# Antibody mutations against a bacterial Rieske domain

The target is a bacterial Rieske domain-containing protein: MSETWHRVAAAADIPEGRMQGFEIDGRDVVVCNSREGWFALDNVCTHAYARMHEGRLRGCRLICPLHGASFDVRDGSVLGAPATTPLATYPVRVVDGQVEVSLPSPAD

The starting binder is an antibody Fv: VH: QVQLQQSGAELMKPGASVKISCKATGYTFDFDLSEWVKQRPGHGLEWIGEILPEKGYTNYNEKFKGKATFTADTSSNTAYMQLSSLTSEDSAVYYCARREIYGDIELGYWGQGTSVTVSS VL: DIKMTQSPSSMYASLGERVTITCKASQDINNYLSWFQQKPGKSPKTLIYRATSLADGVPSRFSGSGSGQDYSLTISSLEYEDMGIYYCLQLWDSTSTFGSGTKLEIK

Backbone model:
Amino acid sequence: MSETWHRVAAAADIPEGRMQGFEIDGRDVVVCNSREGWFALDNVCTHAYARMHEGRLRGCRLICPLHGASFDVRDGSVLGAPATTPLATYPVRVVDGQVEVSLPSPAD
Amino acid sequence: QVQLQQSGAELMKPGASVKISCKATGYTFDFDLSEWVKQRPGHGLEWIGEILPEKGYTNYNEKFKGKATFTADTSSNTAYMQLSSLTSEDSAVYYCARREIYGDIELGYWGQGTSVTVSS
Amino acid sequence: DIKMTQSPSSMYASLGERVTITCKASQDINNYLSWFQQKPGKSPKTLIYRATSLADGVPSRFSGSGSGQDYSLTISSLEYEDMGIYYCLQLWDSTSTFGSGTKLEIK
Repeated sequence: MSETWHRVAAAADIPEGRMQGFEIDGRDVVVCNSREGWFALDNVCTHAYARMHEGRLRGCRLICPLHGASFDVRDGSVLGAPATTPLATYPVRVVDGQVEVSLPSPAD
Repeated sequence: QVQLQQSGAELMKPGASVKISCKATGYTFDFDLSEWVKQRPGHGLEWIGEILPEKGYTNYNEKFKGKATFTADTSSNTAYMQLSSLTSEDSAVYYCARREIYGDIELGYWGQGTSVTVSS
Repeated sequence: DIKMTQSPSSMYASLGERVTITCKASQDINNYLSWFQQKPGKSPKTLIYRATSLADGVPSRFSGSGSGQDYSLTISSLEYEDMGIYYCLQLWDSTSTFGSGTKLEIK
């Protein structure tokens, strides 16, 4: 699989403790600026359809707005029910003040 | 019934470390957050942070990073907070509390508090 | 961190009086706010969670209100047992923060 970096936002537009959702090549992705750094994950909760960026970020715990399922943004692992399936994670970096996310190529 | 029983009072010397325990009964300790709060006379209440015992997930108030360390023993339903490099500013009452990770009641149950006194 | 500005810092009130204590957050906290009562020598007791929900076993004379940045705790008719220190706590962002407390005394 090849990696493709997508520029999604200025880093200043996502302050610490906040997150923002992006559609990137047909994938719904949430980008989080946590106290432990930048993380990118699937934006759709694995328990039920809900956009994770509309929830809360407490430290590294990303909390779904609908039923309160929560995930560790560092590895996507489930922290709180009712979810049982992790969120996928994606590489993220800040280059020249811009947030970039790496996604698998659609052709892969 | 839900109960949080904390360890007894501690008299400590500057530079030492202390470990406070909080034993939980009456709820699903592994899957709820154990919260830690400091109360110093004249300084009100300060939130120190939280631990999720089942996963070992922690979230610290930045003010207390390096000062406080959380652990949990799921076999004994006991949360721990270690305070390192004690100074007189660490003299306080420390509380543990239960926060339901997915529920409406936040910090609904509190331990009785543990007094830590650091001699001058 | 979100700053919680609690008012007043202390007050005297008469039995039966309506008492209101306020907390203002430095940003929107979306009703993730709890109120606590602490009596001398005791641990805090939760009164209100999620801004408006009464905790189990708390008398109905206590109520919470507000939204956004502005929240209030109201005691509809003050009783002697209500003396103590009241705190708000926001639970919205990464670091939870307490208000500075309100000491309530009966005159």

The site is rich in arginine: target R35, R56, R58 and R61, with G59, C60, L79 and A81 nearby. Binder residues are marked heavy or light and numbered sequentially along each chain. Each candidate is made from, and compared with, the working design, the best so far. All structures and outcomes are computed, with no experimental check.

## Candidate 1

Problem: Heavy L33 grazes target R61, heavy I101 packs against it, and light S96 hydrogen-bonds to target R58. Are heavy L33R, heavy I101W and light S96D worth making?

Solution: Probably not; predicted binding falls sharply, and no reliable pose emerges. An arginine beside target R61 may be repelled, though any of the three mutations could be responsible.

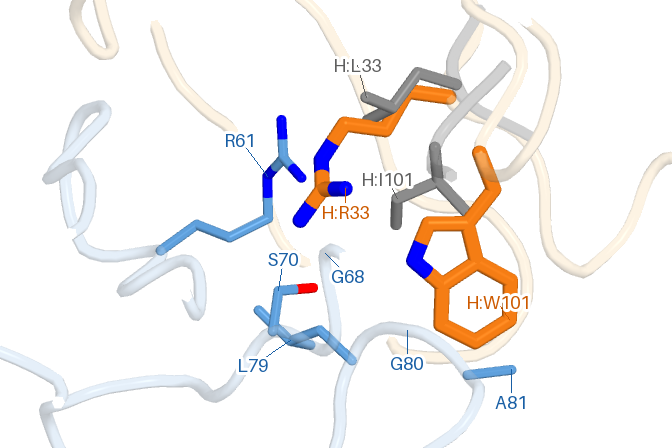
Heavy L33R and I101W on the earlier pose near target R61 and L79, with old side chains gray, new ones orange and target residues blue. These views use one predicted model apiece and draw its polar contacts as dashes; a bond that most other predictions lack is treated as absent in the text.

## Candidate 2

Problem: Heavy K55 rests on target L79. Light S94 contacts target R35 and R58 and hydrogen-bonds to the G59 backbone. Should heavy K55F with light S94G enhance or reduce affinity?

Solution: A large reduction is expected, with the pose uncertain. Glycine removes a side chain and may loosen the loop.

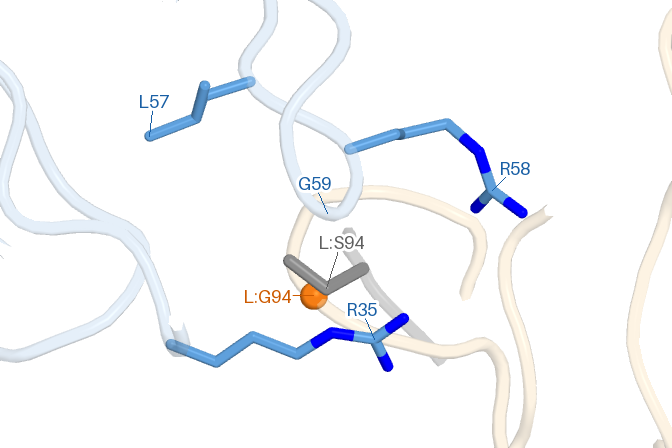
Light S94G beside target R35, R58 and G59.

## Candidate 3

Problem: Light W92 packs against target R56, and the light D93 backbone bonds to target R58. Do light W92F and D93Q improve binding?

Solution: No, a major regression is predicted, without a dependable pose. A smaller ring and a lost negative charge may both suit these arginines less.

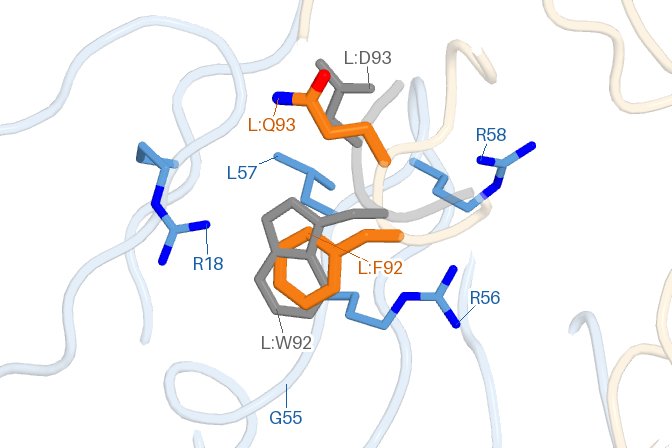
Light W92F and D93Q on the earlier pose near target R56 and R58.

## Candidate 4

Problem: Heavy Y102 lies against target A81. The light L91 backbone bonds to target R56 and R58, and that of light D93 to R58. What happens with heavy Y102R, light L91V and light D93F?

Solution: Predicted binding drops steeply, and placement is unclear. Adding a positive charge while removing a negative one plausibly disfavors this arginine-rich surface.

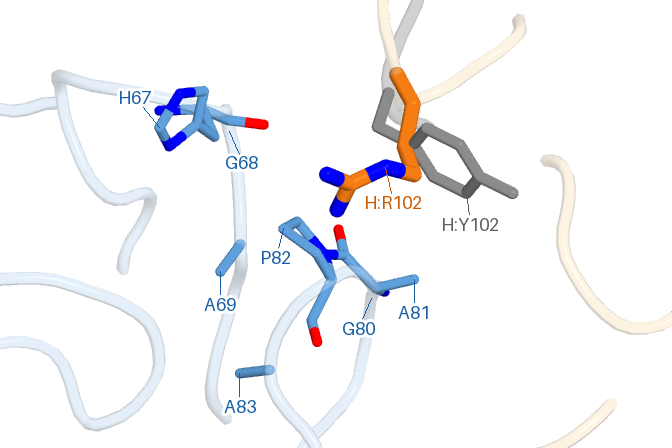
Heavy Y102R on the earlier pose near target A81 and P82.

## Candidate 5

Problem: Heavy K55 touches target L79, and light T95 hydrogen-bonds to target R35. Heavy Y57 bonds to the backbone of target R58, C60 and R61 and packs against C60, R61 and L79. Are heavy K55I, heavy Y57L and light T95D worthwhile?

Solution: Probably not; binding is predicted to fall. Light D95 and heavy E50 gain salt bridges to target R35 and R61 respectively, but heavy I55 and L57 only skim the surface. Losing the tyrosine's hydrogen bonds may outweigh the gains.

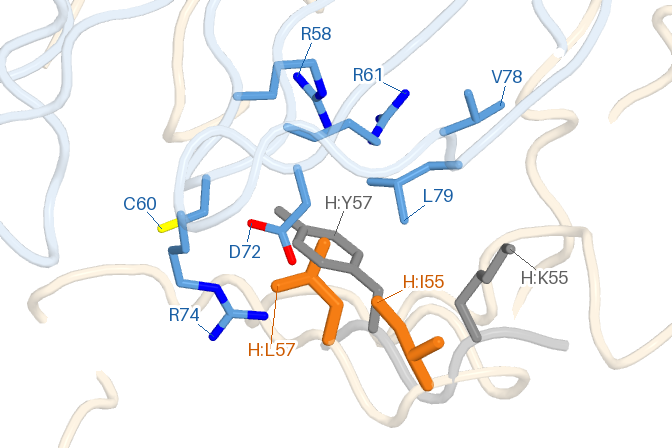
Heavy Y57L and K55I near target C60, R61 and L79.

## Candidate 6

Problem: Heavy L33 grazes target R61, while heavy E54 has no lasting contact. Should heavy L33F with E54G enhance or reduce affinity?

Solution: Enhancement is expected, and this becomes the working design. Heavy F33 packs against target R61, while heavy G54 still makes no steady contact. Target R56 gains a bond from the light W92 backbone and no longer sits near the like-charged heavy R99. Aromatic rings pair well with arginine, a plausible explanation, although the glycine may contribute.

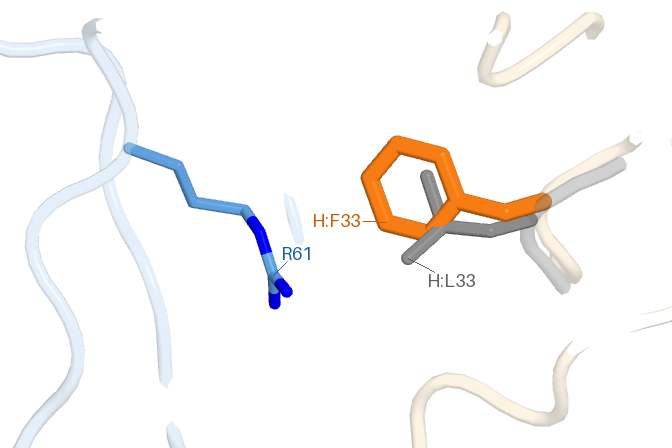
Heavy L33F beside target R61.

## Candidate 7

Problem: Light Y32 packs against target R56, and light S96 bonds to target R58. Do light Y32K and S96G improve binding?

Solution: No, the prediction is far worse, with no trustworthy pose. Lysine may repel target R56, and glycine lacks serine's hydroxyl.

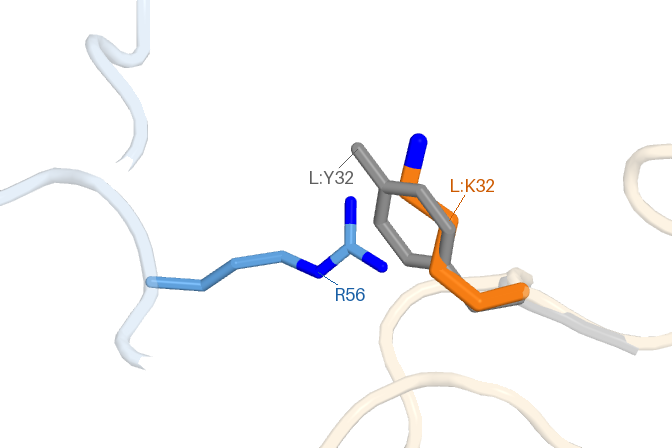
Light Y32K on the earlier pose beside target R56.

## Candidate 8

Problem: Heavy E50 forms a salt bridge with target R58, heavy Y57 bonds to the nearby target backbone, and light S94 contacts target R35 and G59. What happens with heavy E50S, heavy Y57T and light S94R?

Solution: Binding likely goes far down, and the pose is unresolved. Shortening two contacting side chains and adding a positive charge could each hurt.

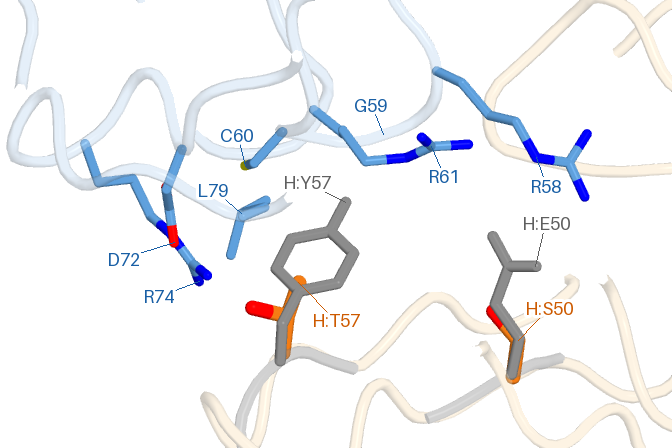
Heavy Y57T and E50S on the earlier pose near target R58, C60 and R61.

## Candidate 9

Problem: Heavy Y57 and light S94 bond to the target backbone, while the light L91 backbone holds target R56 and R58. Are heavy Y57F, light L91V and light S94G worth making?

Solution: Probably not; a large loss is predicted, with no convincing pose. Phenylalanine's missing hydroxyl may matter, but both light mutations also appear in earlier losing candidates.

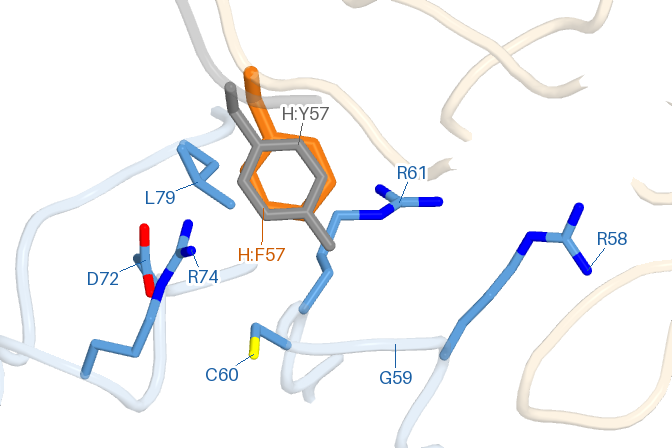
Heavy Y57F near target R58, C60, R61 and L79.

## Candidate 10

Problem: Heavy K55 and Y57 pack against target L79, and the light D93 backbone bonds to target R58. Should heavy K55I, heavy Y57E and light D93W enhance or reduce affinity?

Solution: A steep reduction is expected, and placement is unreliable. Glutamate complements arginine's charge but probably cannot replace tyrosine's packing and backbone bonds.

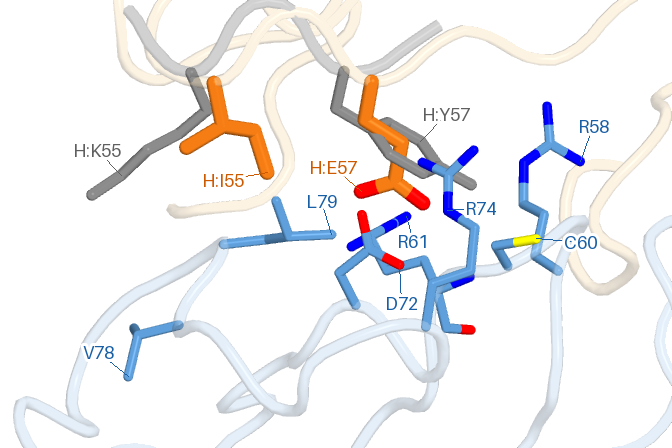
Heavy Y57E and K55I on the earlier pose near target R61 and L79.

## Candidate 11

Problem: Heavy F33 lies against target R61, and light S96 bonds to target R58. Do heavy F33V and light S96Y improve binding?

Solution: No, predicted binding is much weaker, with the pose in doubt. Valine may fall short of target R61, and tyrosine may crowd serine's space.

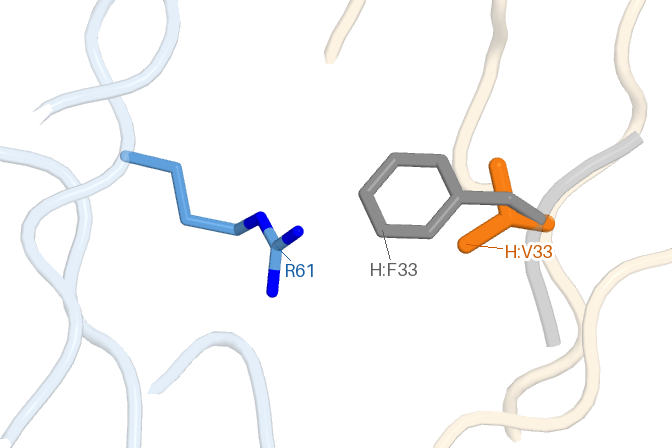
Heavy F33V on the earlier pose beside target R61.

## Candidate 12

Problem: Light W92 packs against target R56 and bonds to it through its backbone, while light S96 engages target R58. What happens with light W92N and S96K?

Solution: Binding likely plummets, and no firm pose appears. Asparagine gives up the broad ring, and lysine may repel target R58.

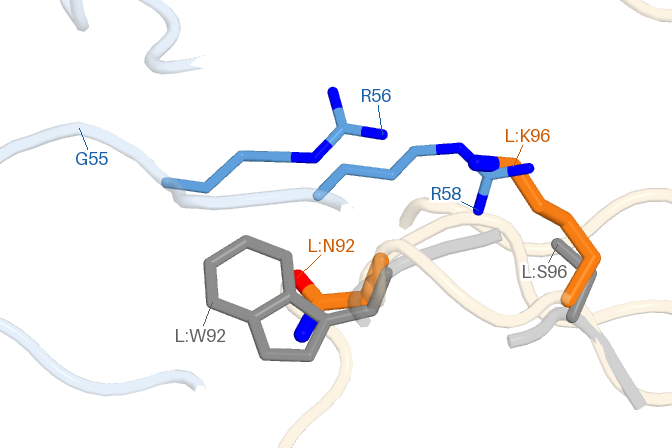
Light W92N and S96K on the earlier pose near target R56 and R58.

## Candidate 13

Problem: Heavy E35 brushes target R58, and light T95 hydrogen-bonds to target R35. Are heavy E35D and light T95V worthwhile?

Solution: Not for binding; little change is expected, so the working design stays. Heavy D35 has no steady contact, light V95 merely brushes target R35, and light W92 loses its backbone bond to target R56. Heavy E62 gains a salt bridge to target R35, perhaps compensating, though the like-charged heavy K65 also comes close.

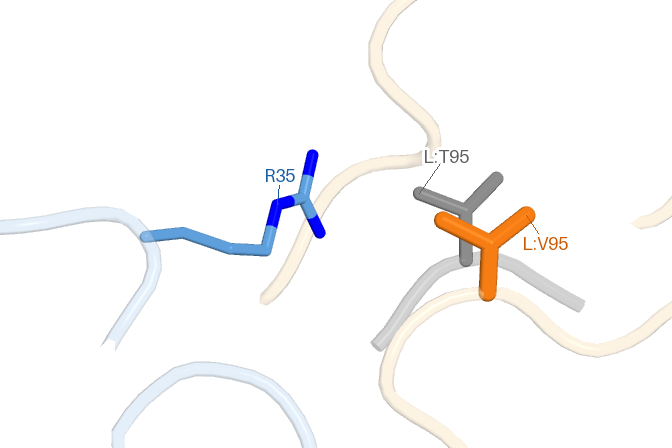
Light T95V beside target R35.

## Candidate 14

Problem: Heavy N59 skims target R58 and G59, and the light L91 backbone bonds to target R56 and R58. Should heavy N59Q with light L91Q enhance or reduce affinity?

Solution: A large reduction is expected. Yet light Q91 keeps both bonds, and heavy Q59 just adds a faint touch on target C60. The contacts do not explain the loss.

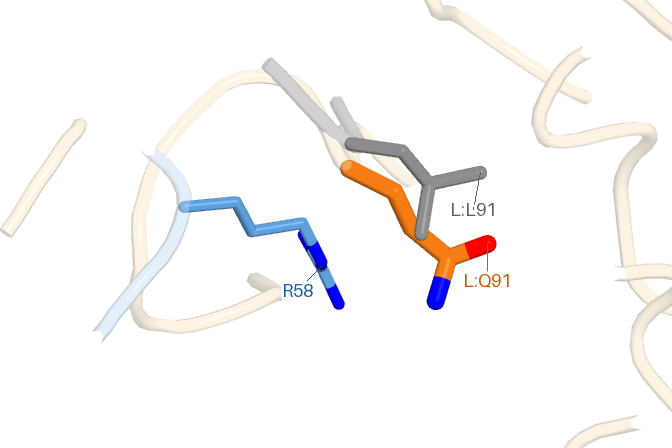
Light L91Q beside target R58.

## Candidate 15

Problem: Heavy I101 now only brushes target R61, S70, L79 and G80, heavy Y102 rests on target P82, and heavy E106 has no steady contact. Do heavy I101L, Y102D and E106D improve binding?

Solution: Yes, an improvement is predicted, and all three are kept. Heavy L101 packs against target A81, heavy D106 forms a salt bridge with target R56, and heavy D102 has no steady contact. Heavy E50 adds a bridge to target R61, heavy F33 reaches target L79, and heavy K55 trades L79 for a bond to the target V78 backbone. Heavy R99 no longer lies close to target R58 and R61. Better charge pairing probably helps, though no mutation is isolated.

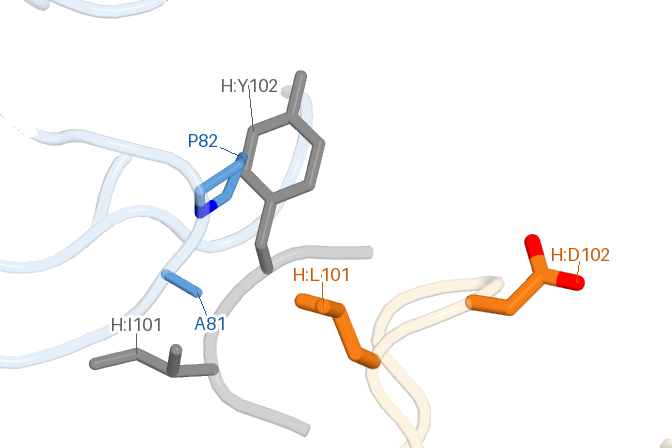
Heavy I101L and Y102D near target A81 and P82, with the earlier binder overlaid on this pose.

## What the predictions favor

The best design carries heavy L33F, E54G, I101L, Y102D and E106D: VH: QVQLQQSGAELMKPGASVKISCKATGYTFDFDFSEWVKQRPGHGLEWIGEILPGKGYTNYNEKFKGKATFTADTSSNTAYMQLSSLTSEDSAVYYCARRELDGDIDLGYWGQGTSVTVSS VL: DIKMTQSPSSMYASLGERVTITCKASQDINNYLSWFQQKPGKSPKTLIYRATSLADGVPSRFSGSGSGQDYSLTISSLEYEDMGIYYCLQLWDSTSTFGSGTKLEIK

Its predicted binding is far better than that of the starting design, and its modelled interface is moderately confident.

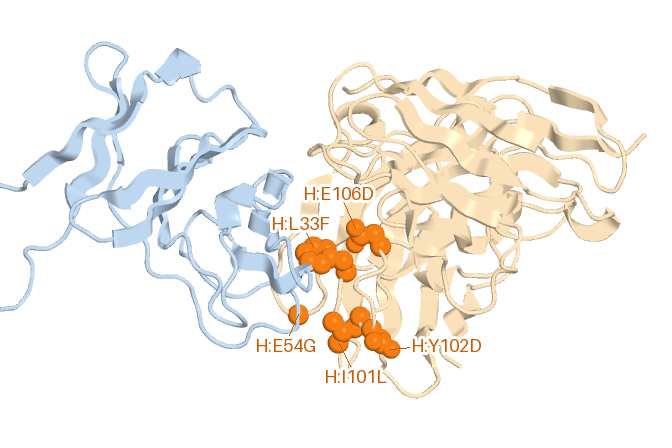
The final complex, with the target pale blue, the binder pale orange and mutated side chains as orange spheres.

The predictions favor meeting the target's arginines with acids and aromatic rings. Heavy E50 pairs with target R58 and R61, and heavy D106 with R56. Heavy F33 covers target R61 and L79, while light Y32 and W92 pack against target R56. Heavy L52 and L101 supply nonpolar contact with target L79 and A81 respectively.

They also favor keeping tyrosine at heavy 57, small hydroxyl-bearing serines at light 94 and 96, and light L91 and D93, whose backbones bond to target R56 and R58. Every candidate that changes one of these fares worse, though always with other mutations present. Light T95 appears more tolerant.

The changes to avoid are new positive charges near the arginines, smaller replacements for the rings that pack against them, and acids introduced at the cost of an existing hydrogen-bond network.